Scientist: The target is gluconokinase from Acidobacteriaceae, and the binder is a 71-residue minibinder.
Target sequence: MILIVMGVSGAGKSTIAEALVKATGWQFAEGDDYHSDANRKKMHSGTPLTDEDRAPWLASLHEVLESWARRDESGIMTCSALKQTYRDTLAKGLPEGSYHFVLLEVPRAELQKRLEHRAGHFMSPELLDSQLATLEEPKDALRIQAEGSPDEIAGKILAQIRSL
Starting binder, our first reference: QRREDPFGGFSSEDLWELLQEAIELLEKTGGNRELRELVQEMFRFYEKGDPDRFFEAFFRFVALNEELRRQ

Structure prediction before any mutation:
Amino acid sequence: MILIVMGVSGAGKSTIAEALVKATGWQFAEGDDYHSDANRKKMHSGTPLTDEDRAPWLASLHEVLESWARRDESGIMTCSALKQTYRDTLAKGLPEGSYHFVLLEVPRAELQKRLEHRAGHFMSPELLDSQLATLEEPKDALRIQAEGSPDEIAGKILAQIRSL
Amino acid sequence: QRREDPFGGFSSEDLWELLQEAIELLEKTGGNRELRELVQEMFRFYEKGDPDRFFEAFFRFVALNEELRRQ
Repeated sequence: MILIVMGVSGAGKSTIAEALVKATGWQFAEGDDYHSDANRKKMHSGTPLTDEDRAPWLASLHEVLESWARRDESGIMTCSALKQTYRDTLAKGLPEGSYHFVLLEVPRAELQKRLEHRAGHFMSPELLDSQLATLEEPKDALRIQAEGSPDEIAGKILAQIRSL
Repeated sequence: QRREDPFGGFSSEDLWELLQEAIELLEKTGGNRELRELVQEMFRFYEKGDPDRFFEAFFRFVALNEELRRQ
């Protein structure tokens, strides 16, 4: 079984993935570990990444998912996966029913509160709204209201997976 | 770290995404030098795994960008 934990910044992807790994003992991959050197250099120079720039990164993540599926291993991956084309690339050729995208849903006001708490100051909502606008609503993801403790949310995810 | 933020802290992937948003704003200013320096500072702290200093630079970026947009 493969879970791809997705959502905007501040949705709790890594925290929930950690709780899932603790509960399952499954393999884990953080999507952030796979950014290309070329993309790191573009980011350092202050140059925006294009979807074309993201293709090698998505291909690297897909290879991890494919390896888990081929080996009949269970795993949890974190990736924001905001666009449908990203999700399609990640899932390409994986056996039907072997994977699920898990969208962590957090109210906009709570996401803003988390950002301001982390920064210690009032923050303009412009960047959060940009991410929310980039999110293309998934048709086939498990939608999880990320309400409660990380362990409770992980329990909800696993209960939904088992009921499939 | 979960211990540092009980609401589900900001991961390294979250910092990467926030940095991407900041870079897009920087481009809209025509590459303002001061904003670019803050982006480069954010990237360095992202690379070092220092979220506290990342968010200090991020806050200064957002505040300066808002000031520039009012002009």
Everything we say about structure or binding comes from computer models, and no experiment has yet checked any of it. The first variant carries Glu13Arg, Tyr46His and Val62Leu. How does it compare with the reference?

Colleague: It is predicted to bind much worse, so the reference stays. Glu13, on helix 1, packs on the target's Asp32 and Cys79 and hydrogen-bonds to the backbone of its Ser80. Arg13 turns to the target's Glu30 instead, forming a salt bridge, probably because opposite charges attract. His46 loses Tyr46's hydrogen bond to the target's Asp32, while Leu62 stays on its Met123. The whole pose shifts, so the harm can't be pinned on one edit.

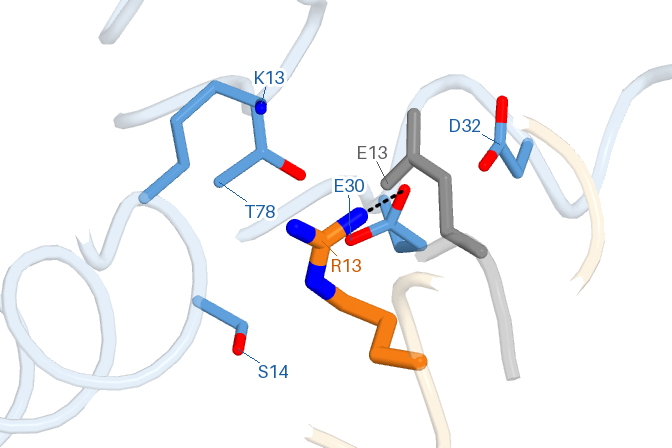
Glu13Arg, with the old side chain gray, the new one orange and the target's Lys13, Ser14, Glu30, Asp32 and Thr78 blue. In every panel, a dashed line is a polar contact in that particular model; only those that persist from model to model count as bonds in the text.

Scientist: Now Phe7Tyr, in the loop before helix 1, with Leu19Phe on that helix. What happens?

Colleague: The modelled interface deteriorates badly, and neither edit is kept. Phe7 packs on the target's Arg114 and bonds to it through its backbone; Tyr7 loses both and only grazes Arg118. Phe19 still covers the target's Met43, as Leu19 does. Nearby, binder Trp16 gives up the target's Asn39 and Leu49. The lost contacts fit the direction of the result, but they don't show which edit starts the trouble.

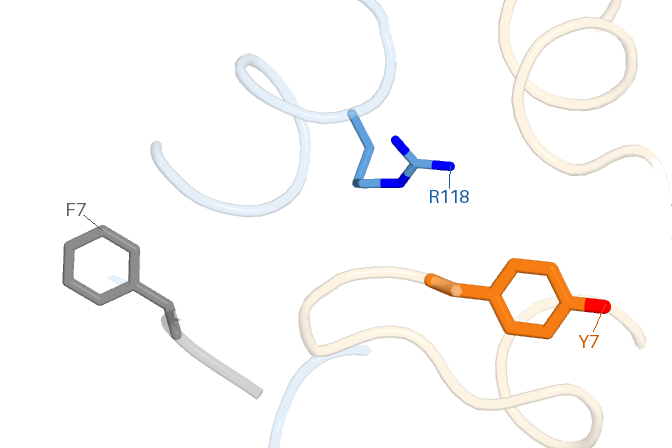
Phe7Tyr beside the target's Arg118.

Scientist: Glu21Leu, Glu27Gln and Phe59Ile, the first two on helix 1 and the third on helix 3?

Colleague: This variant ranks level with the reference, which stays. Leu21 keeps Glu21's packing on the target's Leu127 and Gln131 but drops the hydrogen bond to its Ser130. Gln27 stays against Pro48. Ile59 leaves the target's His121 and Met123 for its Ala119. Perhaps a greasy residue is tolerated at 21 because part of its surroundings is greasy too.

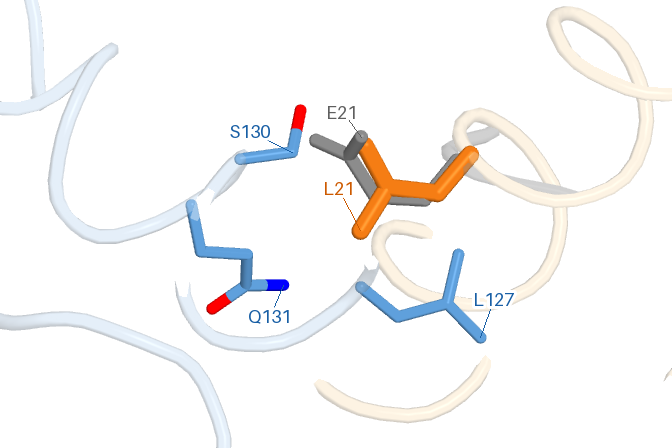
Glu21Leu with the target's Leu127, Ser130 and Gln131.

Scientist: What about Ser12Ala, Glu21Lys and Glu66Lys?

Colleague: No real change is predicted, and the reference stands. Ala12 can't make Ser12's hydrogen bond to the target's Asp32, though it packs there. Lys21 gives up Leu127 and reaches Thr134 with a hydrogen bond. Lys66 loses Glu66's contacts with the target's Ser124. Elsewhere, binder Asp14 picks up a hydrogen bond to the backbone of the target's Gly10, which may offset some of the losses.

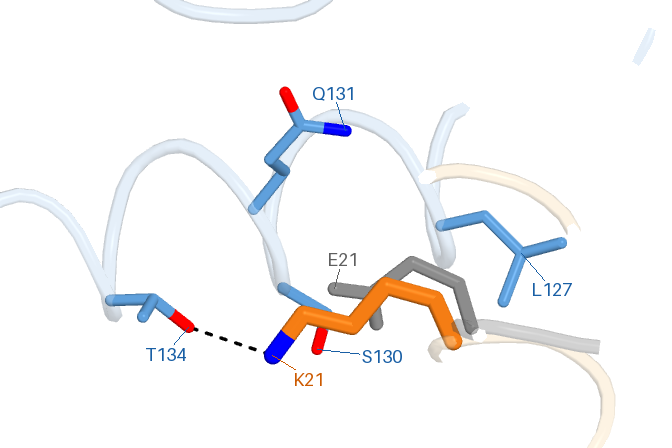
Glu21Lys with the target's Leu127, Ser130, Gln131 and Thr134.

Scientist: Phe43Tyr on helix 2, together with Phe59Arg on helix 3?

Colleague: The pair is predicted to improve binding, so Tyr43 and Arg59 are carried into a new reference. Tyr43 keeps Phe43's packing on the target's Arg40, Met43 and His44, plausibly because it is still a flat aromatic ring. Arg59 moves from the target's His121 and Met123 to its Ala119. Binder Tyr46 gains a hydrogen bond to the target's Arg40, while binder Glu47 loses its salt bridge there. The two edits came together, so credit can't be divided.

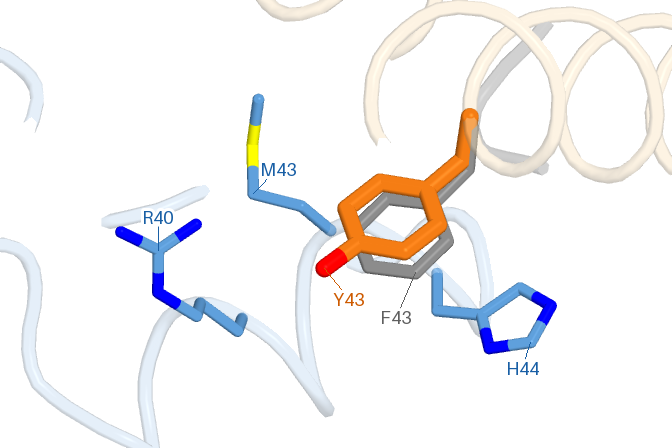
Phe43Tyr with the target's Arg40, Met43 and His44.

Scientist: On that reference, Gly9Phe and Ser11Gly in the first loop, plus Gln20Glu on helix 1?

Colleague: This variant ranks better, and all three edits join the reference. Phe9 packs on the target's Gly10 and Arg114, where Gly9 makes almost no contact. Gly11 gives up Ser11's hydrogen bond to the target's Ser14. Glu20 stays on Met43 and turns a hydrogen bond with the target's Arg54 into a salt bridge, as its negative charge would allow. Binder Ser12 also gains bonds to the target's Glu30. Which edit matters most remains open.

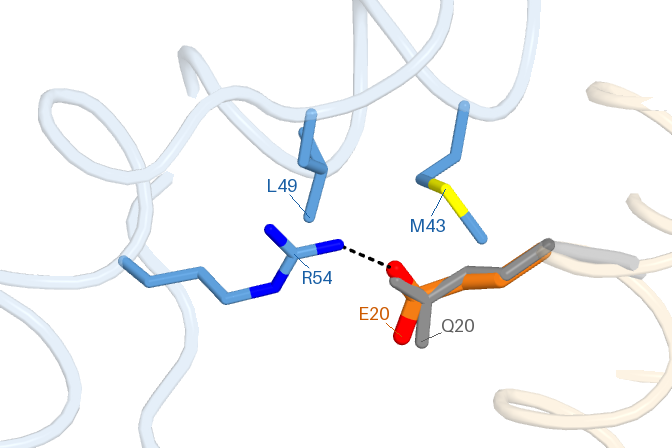
Gln20Glu with the target's Met43, Leu49 and Arg54.

Scientist: Pro6Lys and Phe10Tyr, both in that loop?

Colleague: Computed binding is essentially unchanged, so neither is adopted. Position 6 touches nothing steadily with either residue. Tyr10 still packs on the target's Gly10, Arg114 and Arg118, and trades packing on Leu115 for a hydrogen bond to that residue's backbone. The added hydroxyl likely makes that bond possible while the ring keeps most of the old packing.

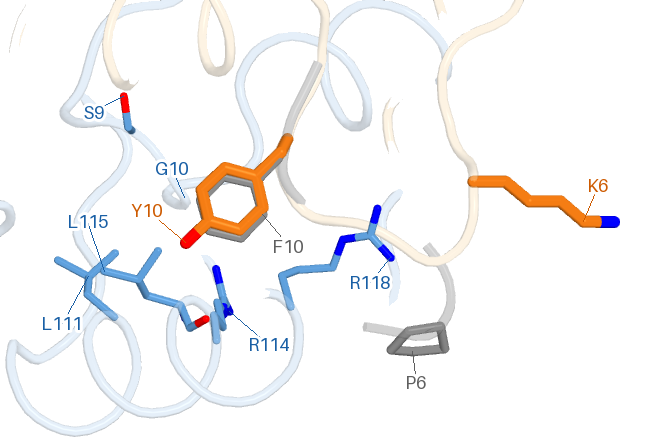
Phe10Tyr and Pro6Lys with the target's Ser9, Gly10, Leu111, Arg114, Leu115 and Arg118.

Scientist: Further toward the binder's start, Arg3Phe and Glu4Arg?

Colleague: They come out about even with the reference, which is kept. Neither original residue has a steady target contact. Phe3 finds none, while Arg4 forms a salt bridge with the target's Glu18, as opposite charges can. Meanwhile binder Glu13 loses a backbone hydrogen bond to the target's Glu30, which may cancel some of the gain.

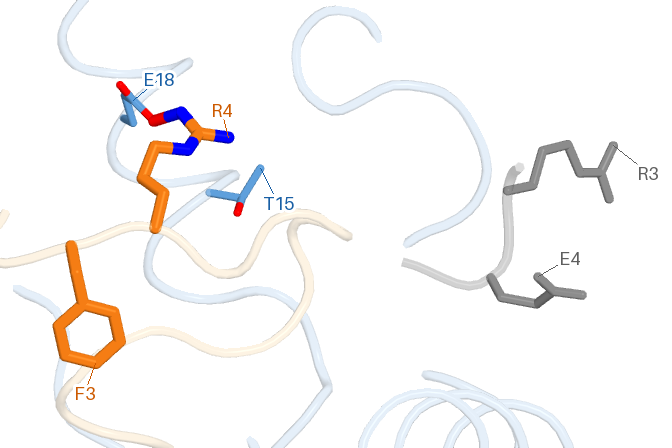
Glu4Arg and Arg3Phe with the target's Thr15 and Glu18.

Scientist: Glu17His, Tyr46Phe and Phe55Ile, one on each helix?

Colleague: Together they are computed to be strongly unfavorable, and the reference holds. Glu17 has a salt bridge with the target's Lys13 and hydrogen bonds to its Ser9 and Ser80. His17 loses all of these and turns to Gln131, perhaps because it lacks the negative charge that suits Lys13. Phe46 has no hydroxyl to bond with the target's Asp32. Ile55 keeps Phe55's packing on Arg118 and Ala119. The shares of blame can't be separated.

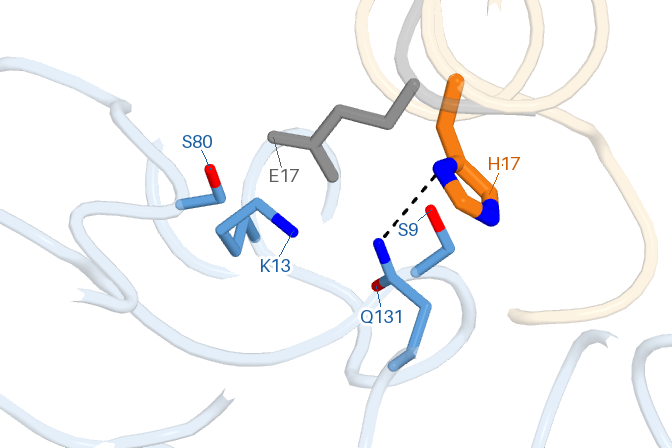
Glu17His with the target's Ser9, Lys13, Ser80 and Gln131.

Scientist: Glu27Gln again, now with Val39Ile on helix 2?

Colleague: There is no meaningful predicted difference, and the reference stays. Gln27 remains on the target's Pro48 and adds a hydrogen bond to the backbone of its Gly46. Position 39 only brushes Met43 and Gly46, before and after. Glu27 makes no charged contact, which may be why a neutral side chain does as well.

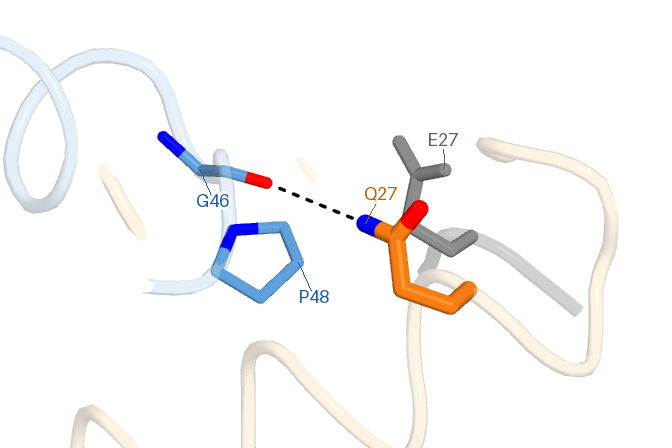
Glu27Gln with the target's Gly46 and Pro48.

Scientist: Glu17Asp, with Ala63Ile on helix 3?

Colleague: The modelled interface neither improves nor deteriorates noticeably; the reference is unchanged. Asp17 keeps the salt bridge with the target's Lys13 and the hydrogen bond to Ser80, and packs on Ser9 instead of bonding to it. Keeping the negative charge probably matters more here than the slightly shorter side chain. Ile63 newly packs on the target's His121, with no visible benefit to the ranking.

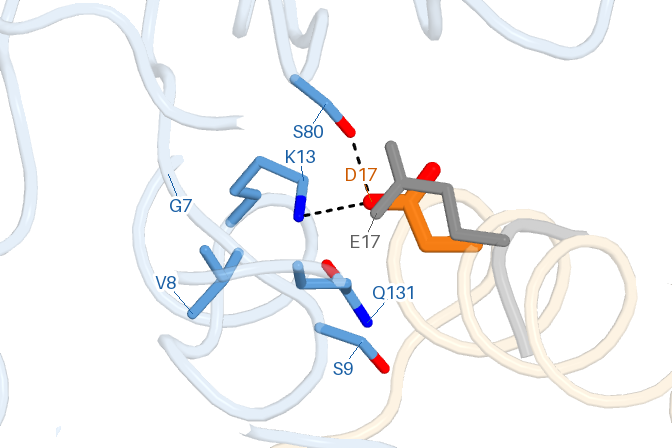
Glu17Asp with the target's Gly7, Val8, Ser9, Lys13, Ser80 and Gln131.

Scientist: Gln1Ser and Pro51Val, the second at the start of helix 3?

Colleague: Predicted binding is about the same, so the reference remains. Position 1 has no steady contact either way. Pro51's backbone hydrogen bond to the target's Arg118 disappears, and Val51 just grazes that residue. The contacts don't explain why this loss costs so little.

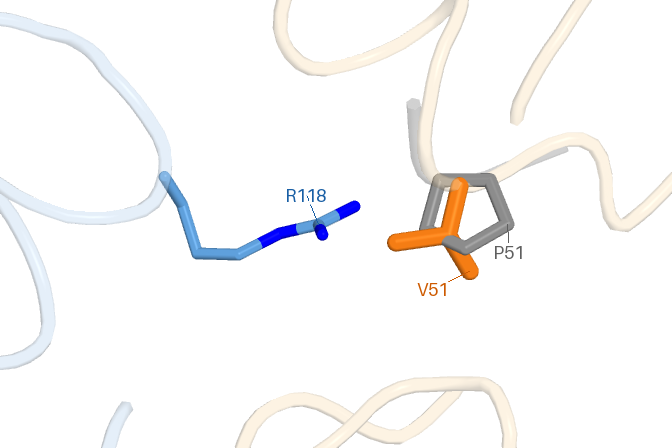
Pro51Val beside the target's Arg118.

Scientist: Gly8Ser, with Ala63Ile once more?

Colleague: It ranks on a par with the reference, which is retained. Ser8 makes the same backbone hydrogen bond to the target's Thr15 as Gly8, which is reasonable for a bond that doesn't use the side chain. Ile63 again packs on His121. Binder Glu13 loses its contacts with the target's Asp32 and Ser80, yet the ranking hardly registers it.

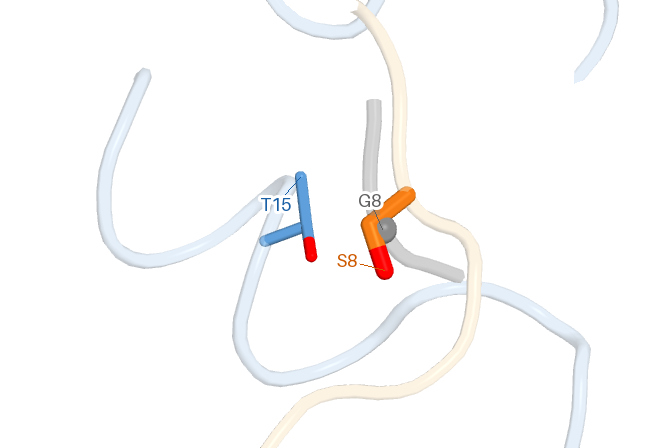
Gly8Ser beside the target's Thr15.

Scientist: Pro6Lys and Phe10Tyr, this time with Arg44Asp on helix 2?

Colleague: Again the prediction is roughly neutral, and nothing is carried forward. Lys6 still has no steady contact. Tyr10 keeps all of Phe10's packing, adds the target's Ser9, and hydrogen-bonds to the backbone of Leu115. Asp44 forms a hydrogen bond with the target's His44, which Arg44 barely meets; a polar pairing is plausible, but its effect isn't visible in the ranking.

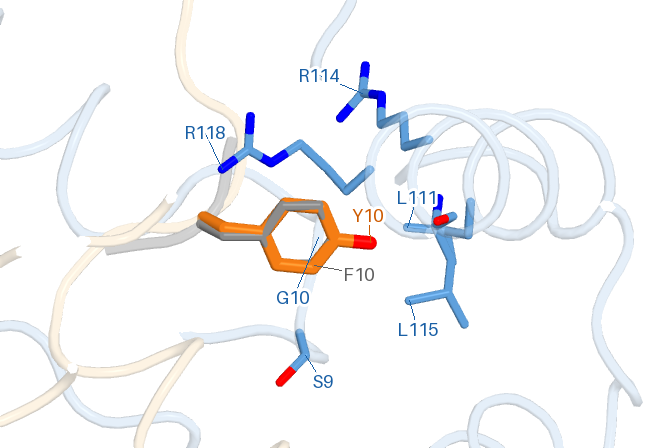
Phe10Tyr with the target's Ser9, Gly10, Leu111, Arg114, Leu115 and Arg118.

Scientist: Glu4Arg, Glu17Asp and Glu21Ile?

Colleague: The trio is computed to be neither favorable nor unfavorable, so the reference stands. Arg4 makes no steady contact in this model. Asp17 holds the target's Lys13 and Ser80 as before. Ile21 packs on Leu127 and Gln131 but, lacking a polar group, loses the hydrogen bond to Ser130.

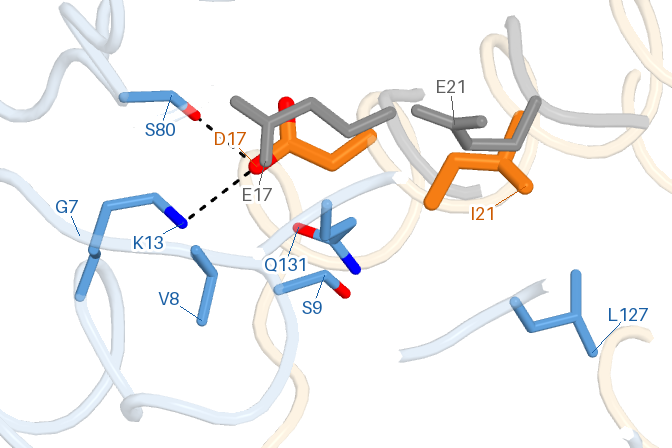
Glu17Asp and Glu21Ile with the target's Gly7, Val8, Ser9, Lys13, Ser80, Leu127 and Gln131.

Scientist: Ser12Arg, Glu13Val and Phe58Tyr?

Colleague: This variant is predicted to bind worse, and the reference is kept. Arg12 swaps Ser12's hydrogen bonds to the target's Glu30 and Asp32 for a salt bridge with Asp33, and sits near the like-charged Arg40. Val13 loses the side-chain bonds to the backbones of Gly31 and Ser80, as a nonpolar residue must. Tyr58 keeps Phe58's packing and adds Met123. Positions 12 and 13 look the likelier sources of harm, though they weren't tested apart.

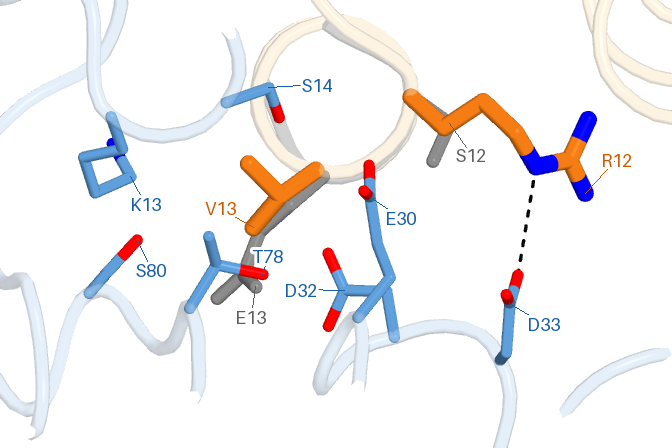
Glu13Val and Ser12Arg with the target's Lys13, Ser14, Glu30, Asp32, Asp33, Thr78 and Ser80.

Scientist: Which design ends up ranked best?

Colleague: The reference with Phe9, Gly11, Glu20, Tyr43 and Arg59, which is predicted to bind better than the starting binder.
Best-ranked binder: QRREDPFGFFGSEDLWELLEEAIELLEKTGGNRELRELVQEMYRFYEKGDPDRFFEAFRRFVALNEELRRQ

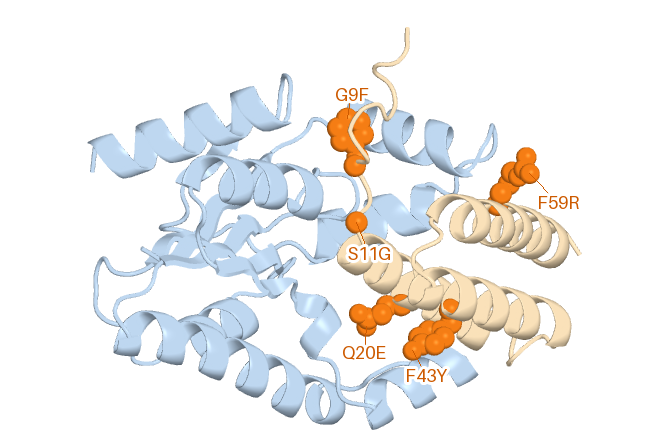
The whole final complex, target pale blue and binder pale orange, with the side chains that differ from the start as orange spheres.

Scientist: So what does this target want from a binder?

Colleague: The predictions favor a negative charge at position 17, facing the target's Lys13: Glu and Asp rank alike, while His appears in a much worse variant. They also favor Glu at 20, near Arg54, though that edit arrived with others. Position 13 seems to suit Glu, since Arg and Val both appear in losing sets. At 12, small residues look safer than Arg.

Aromatic rings suit positions 9 and 10, around the target's Arg114, and position 43, over Met43 and His44; at 10, Phe and Tyr rank alike. Tyr46 is worth keeping for its bond to Asp32, because His and Phe both come with large predicted losses, though never alone. Phe7 deserves similar caution.

Position 21 is forgiving, accepting Leu, Ile or Lys, and 27 takes Glu or Gln. Changes at 1, 3, 4 and 6 bring little. What the predictions advise against is losing the acid at 17, or putting positive charge at 12 or 13, where it abandons contacts the reference already has.